The target was a DUF4188 domain-containing protein from Bacillaceae, possibly a single domain of it: MKQIYAPPHTVLPDKPLTVFIIDMRVNKPLSVKNWFPVFKAMGPMIKELYENKDSGFYSLETMFGWKSIHLVQYWESEEKLFAYAHEDRHRKAWKTFMQLARRSTVAGIYHETYAVNSYEAIYANMPKFGLAKAAGHVPVTADTRQAAARMRASREQKTE

The starting binder was a 71-residue miniprotein: QYLDPLDLFRAFQTALKRYIDKLENGEDGDDIFAATVEAMEELIAAAEDSDMSEEEKIAKARSIVRRLTGN

A model of the two together, with the target as the first chain:
């Protein structure tokens, strides 16, 4: 059972952050032959995230939609994310997907990358999740109770 | 005798979640993922088998859903 942190918790803005979102969708579920290769490639790539301690990867959140698998990755920097994405395994997986996508619309994929300048978070009655899992969390104090104050503190660190 | 194709995708999601949970906990998930791939590739092969009846293909798909959700 995951621990629930009943007092509100927040994340201090003391770590660099890049957020990478990648989503794979099955548009035509009956065509298993055409969508499964996309999802087969996910396993080894996710394994590498957890095995490469020095890659700059912080953590992963996996969400399942009705027709999709949604991954949110928290990274130290876009430079480290892109270095990881240019490795041979990841380039080959993307090439395989693009070849399948040219043949049919059975499966879809997108990704989005956000180099984050400023961030704030609040967690009430949550296990460690999202950014709190990636960067750690602390109980809220008087100085971190307000979202505007948390975001202002984050902006002030980035302008240094 | 009918199988909703989304039930197969749901079963794959279940197996993938078990794999990712093991990895997050610092455990080896290779056996779970390999079994998942094997099951999905068996399904694909059965779908292309001209010697297999439609009823046999549906039964195979149902057994694969059970394997993926029971692992």
């Amino acid at each position: 059972m995951k621990q629930i942190y009943a007092p509100p918790h927040t994340v201090l803005p003391d770590k660099p952050l890049t957020v990478f979102i990648i989503d794979m969708r099955v548009n035509k579920p009956l065509s298993v032959k055409n969508w499964f290769p996309v999802f087969k490639a996910m396993g080894p790539m996710i394994k590498e995230l957890y095995e490469n301690k020095d890659s700059g990867f912080y953590s992963l959140e996996t969400m399942f939609g009705w027709k999709s698998i949604h991954l949110v990755q928290y990274w130290e920097s876009e430079e480290k994310l892109f270095a990881y994405a240019h490795e041979d395994r990841h380039r080959k997986a993307w090439k395989t997907f693009m070849q399948l996508a040219r043949r049919s619309t059975v499966a879809g994929i997108y990704h989005e990358t956000y180099a984050v300048n400023s961030y704030e978070a609040i967690y009430a009655n949550m296990p460690k999740f999202g950014l709190a899992k990636a960067a750690g969390h602390v109980p809220v104090t008087a100085d971190t109770r307000q979202a505007a104050a948390r975001m202002r503190a984050s902006r002030e660190q980035k302008t240094e | 005798q009918y199988l909703d194709p989304l039930d197969l995708f749901r079963a794959f999601q279940t197996a993938l979640k078990r794999y990712i949970d093991k990895l997050e906990n610092g455990e080896d998930g290779d056996d779970i993922f390999a079994a998942t791939v094997e099951a999905m590739e068996e399904l694909i092969a059965a779908a292309e088998d001209s010697d297999m009846s439609e009823e046999e293909k549906i039964a195979k798909a149902r057994s694969i859903v059970r394997r993926l959700t029971g692992n």

The site on the target ran from a loop bearing Pro29 and Leu30 along a helical stretch from Val32 to Tyr50, flanked by strand residues such as Val26, Phe64 and Ile69 and by the Gly65–Lys67 loop. The binder met it with its first and second helices. All structures and outcomes here were computed, and none was tested by experiment. Each round mutated the best binder so far, the parent sequence, and was judged against it.

Round 1 tried p.Leu6Trp in the first helix, where leucine lay against the target's Pro29, Trp66 and Lys67. The modelled interface improved, and this became the parent sequence. Tryptophan kept Pro29 and Lys67 and exchanged Trp66 for Val26, while the binder's Arg10 now hydrogen-bonded to the backbone of target Trp66. The broad indole ring probably filled the space between the target's loops better.

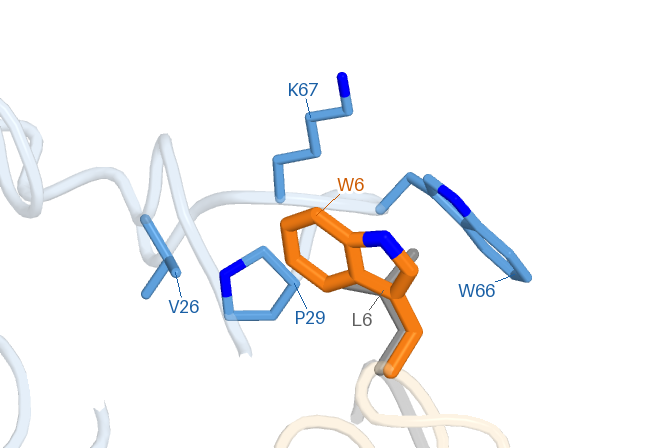
The p.Leu6Trp mutation, with the old side chain in gray, the new one in orange, and target Val26, Pro29, Trp66 and Lys67 in blue. In every panel, a dashed line is a polar contact in that particular model; the description keeps to bonds found in a majority of the models.

Round 2 made p.Gln1Ser at the binder's amino terminus, where glutamine had no lasting contact with the target. The predicted effect was neutral, and the parent sequence stayed. Serine found no partner either, as might be expected of a loose chain end.

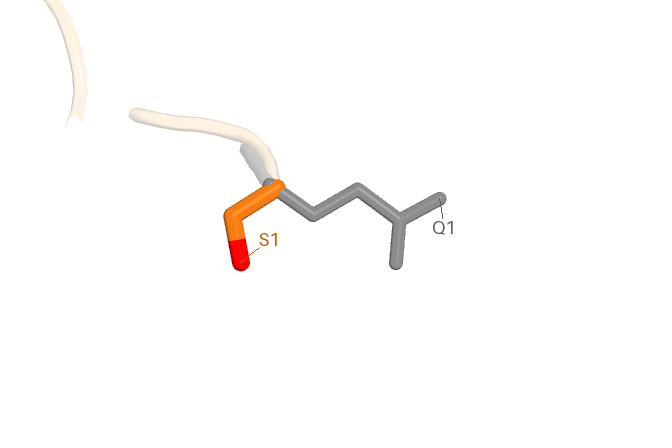
The p.Gln1Ser mutation, with no target residue near enough to draw.

In round 3, p.Ile44His replaced a second-helix residue that rested on the target's Val32, Lys33 and Phe36. The modelled interface deteriorated sharply. Histidine retained only Lys33, and the binder's Glu48 lost its salt bridge to that lysine. Despite some new packing along the first helix, a polar ring seemed a poor substitute for isoleucine on this hydrophobic patch.

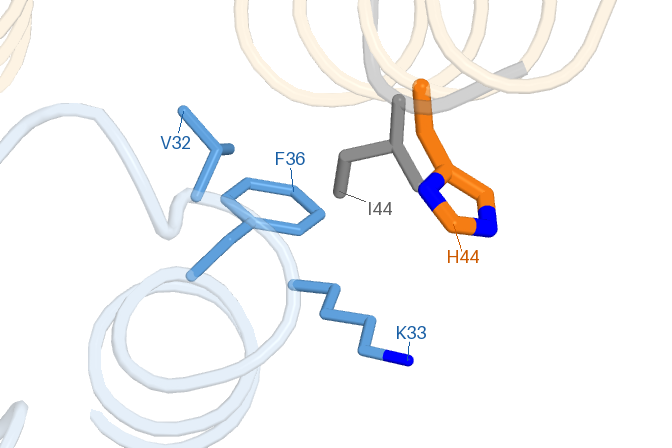
The p.Ile44His mutation beside target Val32, Lys33 and Phe36.

Round 4 introduced p.Phe33Glu, also in the second helix, where the ring covered the target's Lys40, Gly43 and Pro44. A predicted loss followed. Glutamate only grazed Pro44 and formed no salt bridge with Lys40, and the binder's Val37 came away from target Phe36. Glycine leaves a flat, exposed spot on a helix, which an aromatic ring presumably covered better than a carboxylate could.

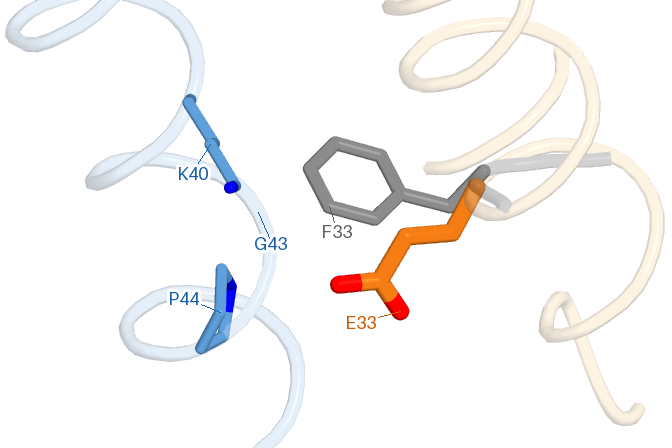
The p.Phe33Glu mutation with target Lys40, Gly43 and Pro44.

Round 5 combined p.Trp6Leu + p.Lys17Glu in the first helix. Tryptophan had touched the target's Val26, Pro29 and Lys67, and lysine its Phe64. The predicted effect was negative. Leucine returned to its original partners, giving up Val26, and the hydrogen bond from binder Arg10 disappeared, while Glu17 still lay on Phe64. Undoing round 1 could explain the loss, so the charge reversal could not be judged separately.

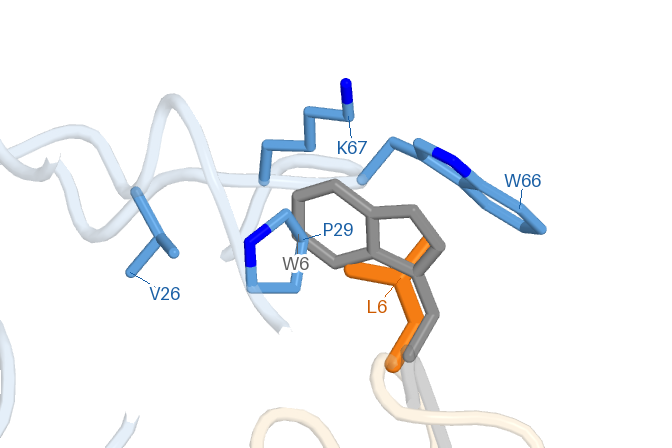
The p.Trp6Leu mutation among target Val26, Pro29, Trp66 and Lys67.

Round 6, p.Arg10Ala, shortened the first-helix side chain that leaned on target Trp66 and hydrogen-bonded to its backbone. The modelled interface held level, and the mutation was not kept. Alanine made no stable contact, and the binder's Phe12 and Leu16 slipped off target Ile69. The arginine's interactions were apparently dispensable, perhaps because an exposed hydrogen bond must compete with water.

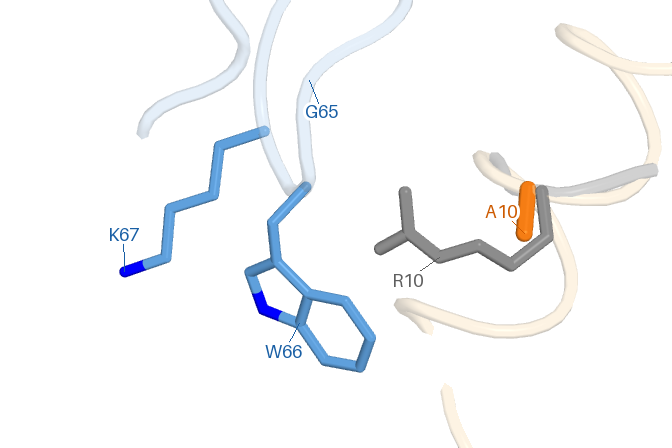
The p.Arg10Ala mutation next to target Gly65, Trp66 and Lys67.

Round 7 tested p.Phe9Met at a first-helix position enclosed by the target's Val26, Trp35, Phe39, Lys67, Ser68 and Ile69. The result was a predicted loss. Methionine stayed in the pocket but no longer reached Trp35 or Lys67. Although hydrophobic, it is slimmer and more flexible than phenylalanine, and it probably fitted these partly aromatic walls less snugly.

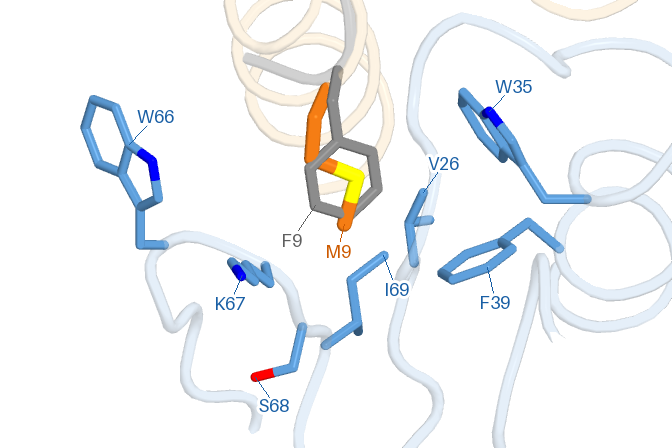
The p.Phe9Met mutation amid target residues including Val26, Trp35, Phe39, Lys67 and Ile69.

In round 8, p.Glu24Gln removed a charge late in the first helix, where glutamate touched target Tyr50 and formed a salt bridge with target Lys133. There was no appreciable predicted change, so glutamate remained. Glutamine still packed against Tyr50 and now hydrogen-bonded to it and to the backbone of target Leu60. These bonds may have compensated for the missing salt bridge.

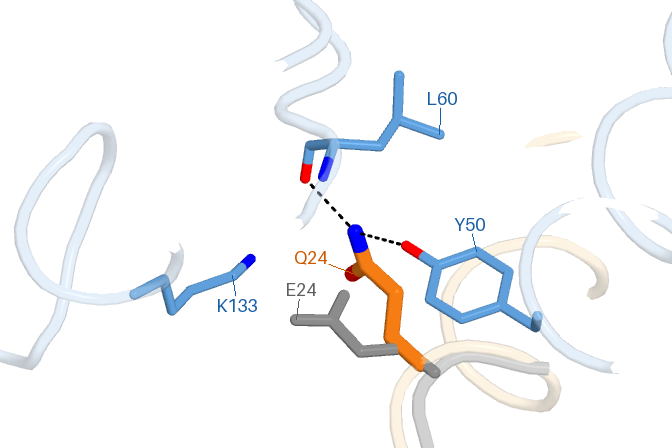
The p.Glu24Gln mutation near target Tyr50, Leu60 and Lys133.

Round 9 applied p.Arg10Val, again replacing the arginine that packed and hydrogen-bonded with target Trp66. The modelled interface deteriorated. Valine lost the same interactions as alanine had, including those of binder Phe12 and Leu16 with target Ile69, so contacts did not explain the difference. One plausible cause was that β-branched valine suits a helix less well than alanine or arginine.

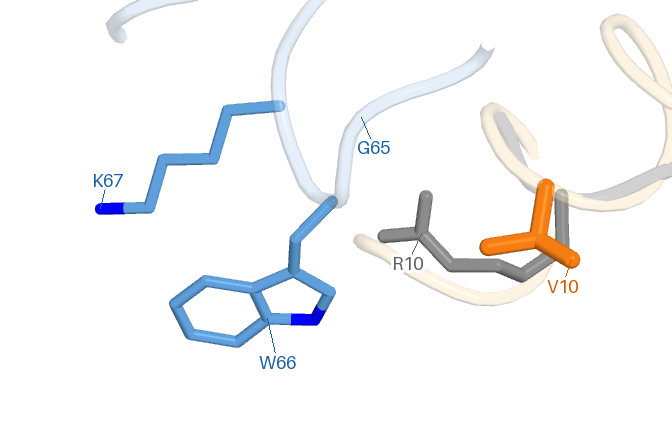
The p.Arg10Val mutation beside target Gly65, Trp66 and Lys67.

Round 10 placed p.Asp28Gly in the loop between the binder's first and second helices, where aspartate just brushed target Lys47. The predicted effect was negligible, and the parent sequence stood. Glycine did not engage the target, though binder Leu16 picked up target Met42. The aspartate's glancing contact had probably contributed little.

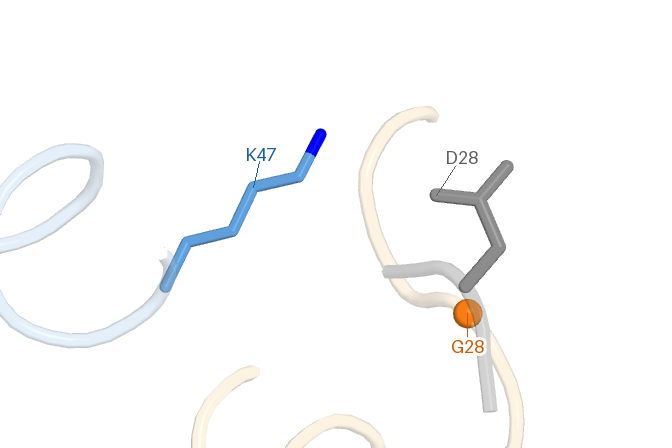
The p.Asp28Gly mutation with target Lys47.

Round 11 brought p.Gln13Met to the middle of the first helix. Glutamine packed against the target's Phe64 and Ile69 and hydrogen-bonded to the backbone of its Gly65 and Ser68. The predicted loss was large. Methionine kept the packing and added target Phe39, but the hydrogen bonds vanished, and binder Phe9 lost touch with Phe39 and Ile69. The amide had likely fixed the helix in place while satisfying backbone groups that a nonpolar side chain could not.

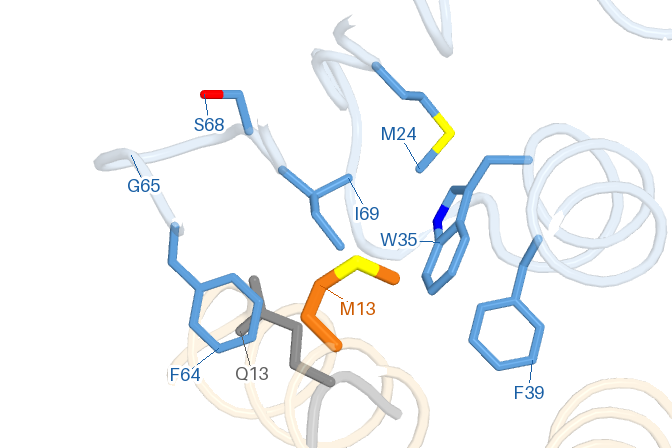
The p.Gln13Met mutation among target residues including Phe39, Phe64, Gly65, Ser68 and Ile69.

Round 12 examined p.Trp6Phe, swapping the ring that spanned the target's Val26, Pro29 and Lys67. The predicted effect was negative. Phenylalanine held Pro29 and Lys67 but fell short of Val26, and binder Arg10 lost its hydrogen bond, just as with leucine. This suggested that tryptophan's reach mattered more than aromatic character alone.

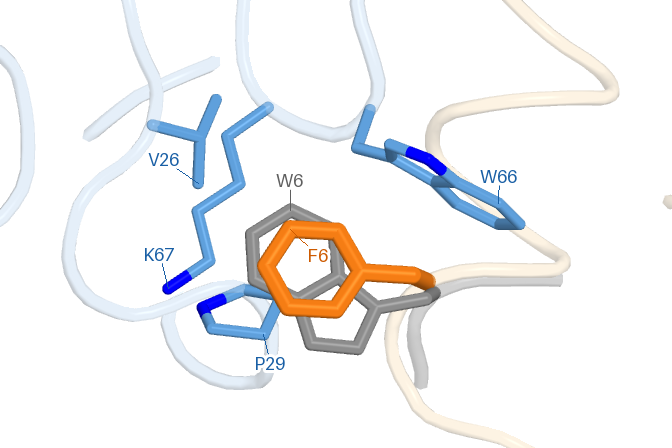
The p.Trp6Phe mutation with target Val26, Pro29, Trp66 and Lys67.

In round 13, p.Leu23Met altered a residue late in the first helix that sat against the target's Ile46, Lys47 and Tyr50. The modelled interface was essentially unchanged, and leucine was retained. Methionine gave up Ile46 but kept the others, which seemed to be enough at this end of the site.

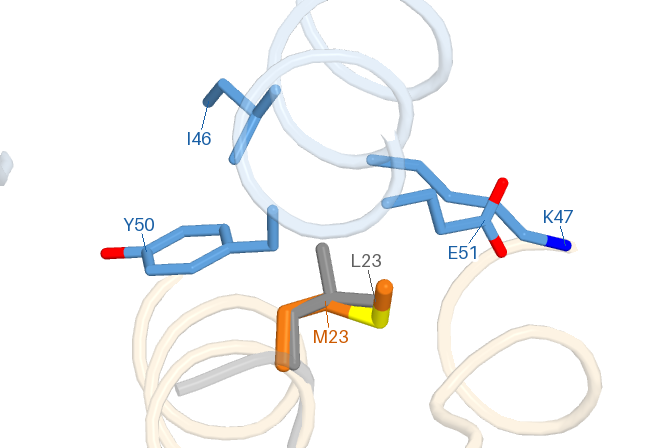
The p.Leu23Met mutation near target Ile46, Lys47, Tyr50 and Glu51.

Round 14 paired p.Tyr19Met + p.Asp30Ala. The first-helix tyrosine lay on target Gly43 and hydrogen-bonded to its backbone, and the second-helix aspartate formed a salt bridge with target Lys47. Together they produced a predicted loss. Met19 packed against Gly43 and Ile46, and Ala30 against Lys47, but both polar links were gone and binder Phe33 left target Pro44. The new packing probably did not repay these losses, though neither mutation could be blamed individually.

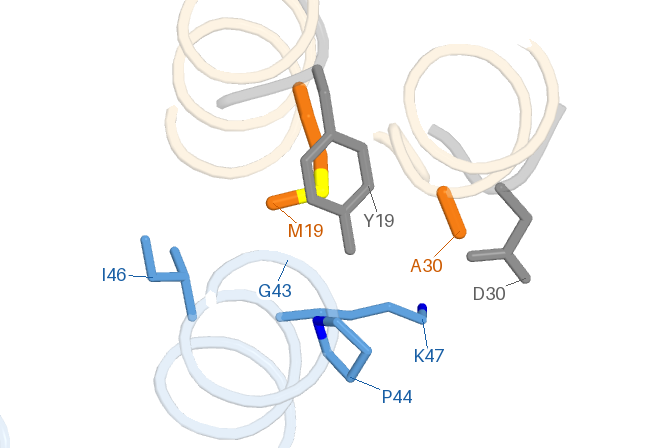
The p.Tyr19Met + p.Asp30Ala mutations with target Gly43, Pro44, Ile46 and Lys47.

Round 15 tried p.Leu23Val, again at the leucine touching the target's Ile46, Lys47 and Tyr50. Neither a gain nor a loss was predicted, and the parent sequence stayed. Valine kept all these partners despite being shorter. With the methionine result, this suggested a position tolerant of different hydrophobic shapes.

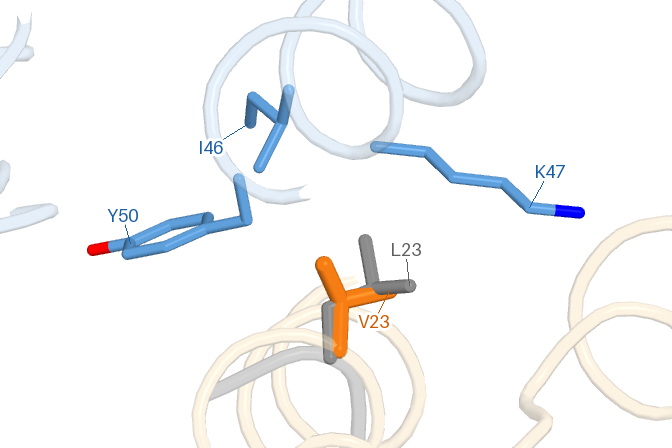
The p.Leu23Val mutation against target Ile46, Lys47 and Tyr50.

Round 16 joined p.Leu16Phe + p.Ala47Leu. The first-helix leucine touched only target Ile69, and the second-helix alanine had no consistent partner. The modelled interface improved, and both mutations were kept. Phe16 spread across the target's Gly43, Ile46, Phe64 and Ile69, while Leu47 reached its Val32. Binder Phe12 gained target Trp35, although it and Phe9 left Ile69, and binder Leu8 left Val32. Both larger side chains plausibly filled unused hydrophobic space, but their separate contributions were unknown.

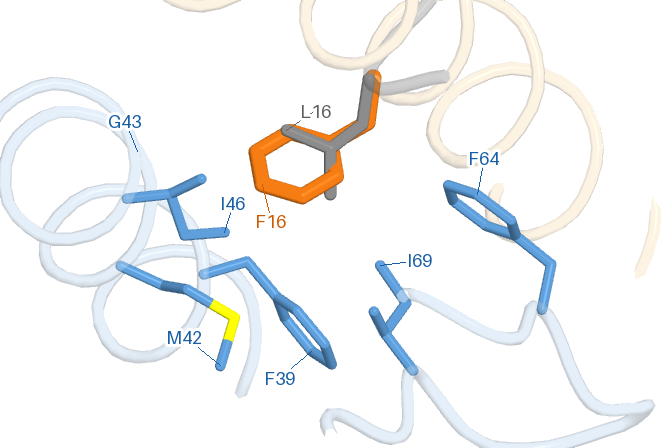
The p.Leu16Phe mutation among target Phe39, Met42, Gly43, Ile46, Phe64 and Ile69.

The best design carried p.Leu6Trp + p.Leu16Phe + p.Ala47Leu and showed a large predicted gain over the start, with a confidently modelled interface. Its sequence was: QYLDPWDLFRAFQTAFKRYIDKLENGEDGDDIFAATVEAMEELIAALEDSDMSEEEKIAKARSIVRRLTGN

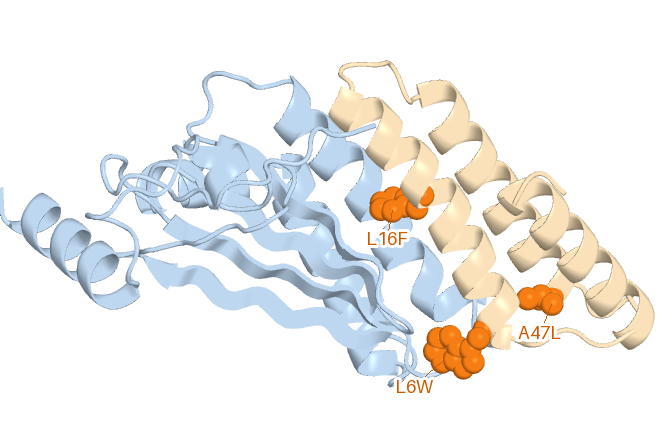
The final complex, with the target in pale blue, the binder in pale orange and the side chains that differ from the start as orange spheres.

Overall, the predictions favored large hydrophobic side chains around a well-placed polar anchor. In the binder's first helix, they preferred Trp6 reaching target Val26, Phe9 in the pocket by target Trp35 and Phe39, and Gln13 hydrogen-bonding to the backbone of target Gly65 and Ser68. In the second, they preferred Phe33 over target Gly43 and Pro44, and Ile44 against target Val32 and Phe36. Binder Phe16 with Leu47, and Tyr19 with Asp30, were supported only as pairs. Binder positions 1, 23, 24 and 28 accepted the substitutions tried, and position 10 accepted alanine but not valine. The changes to avoid, on these predictions, were smaller side chains at 6 or 9, a charge at 33 and, above all, a polar ring at 44 or a nonpolar replacement for Gln13.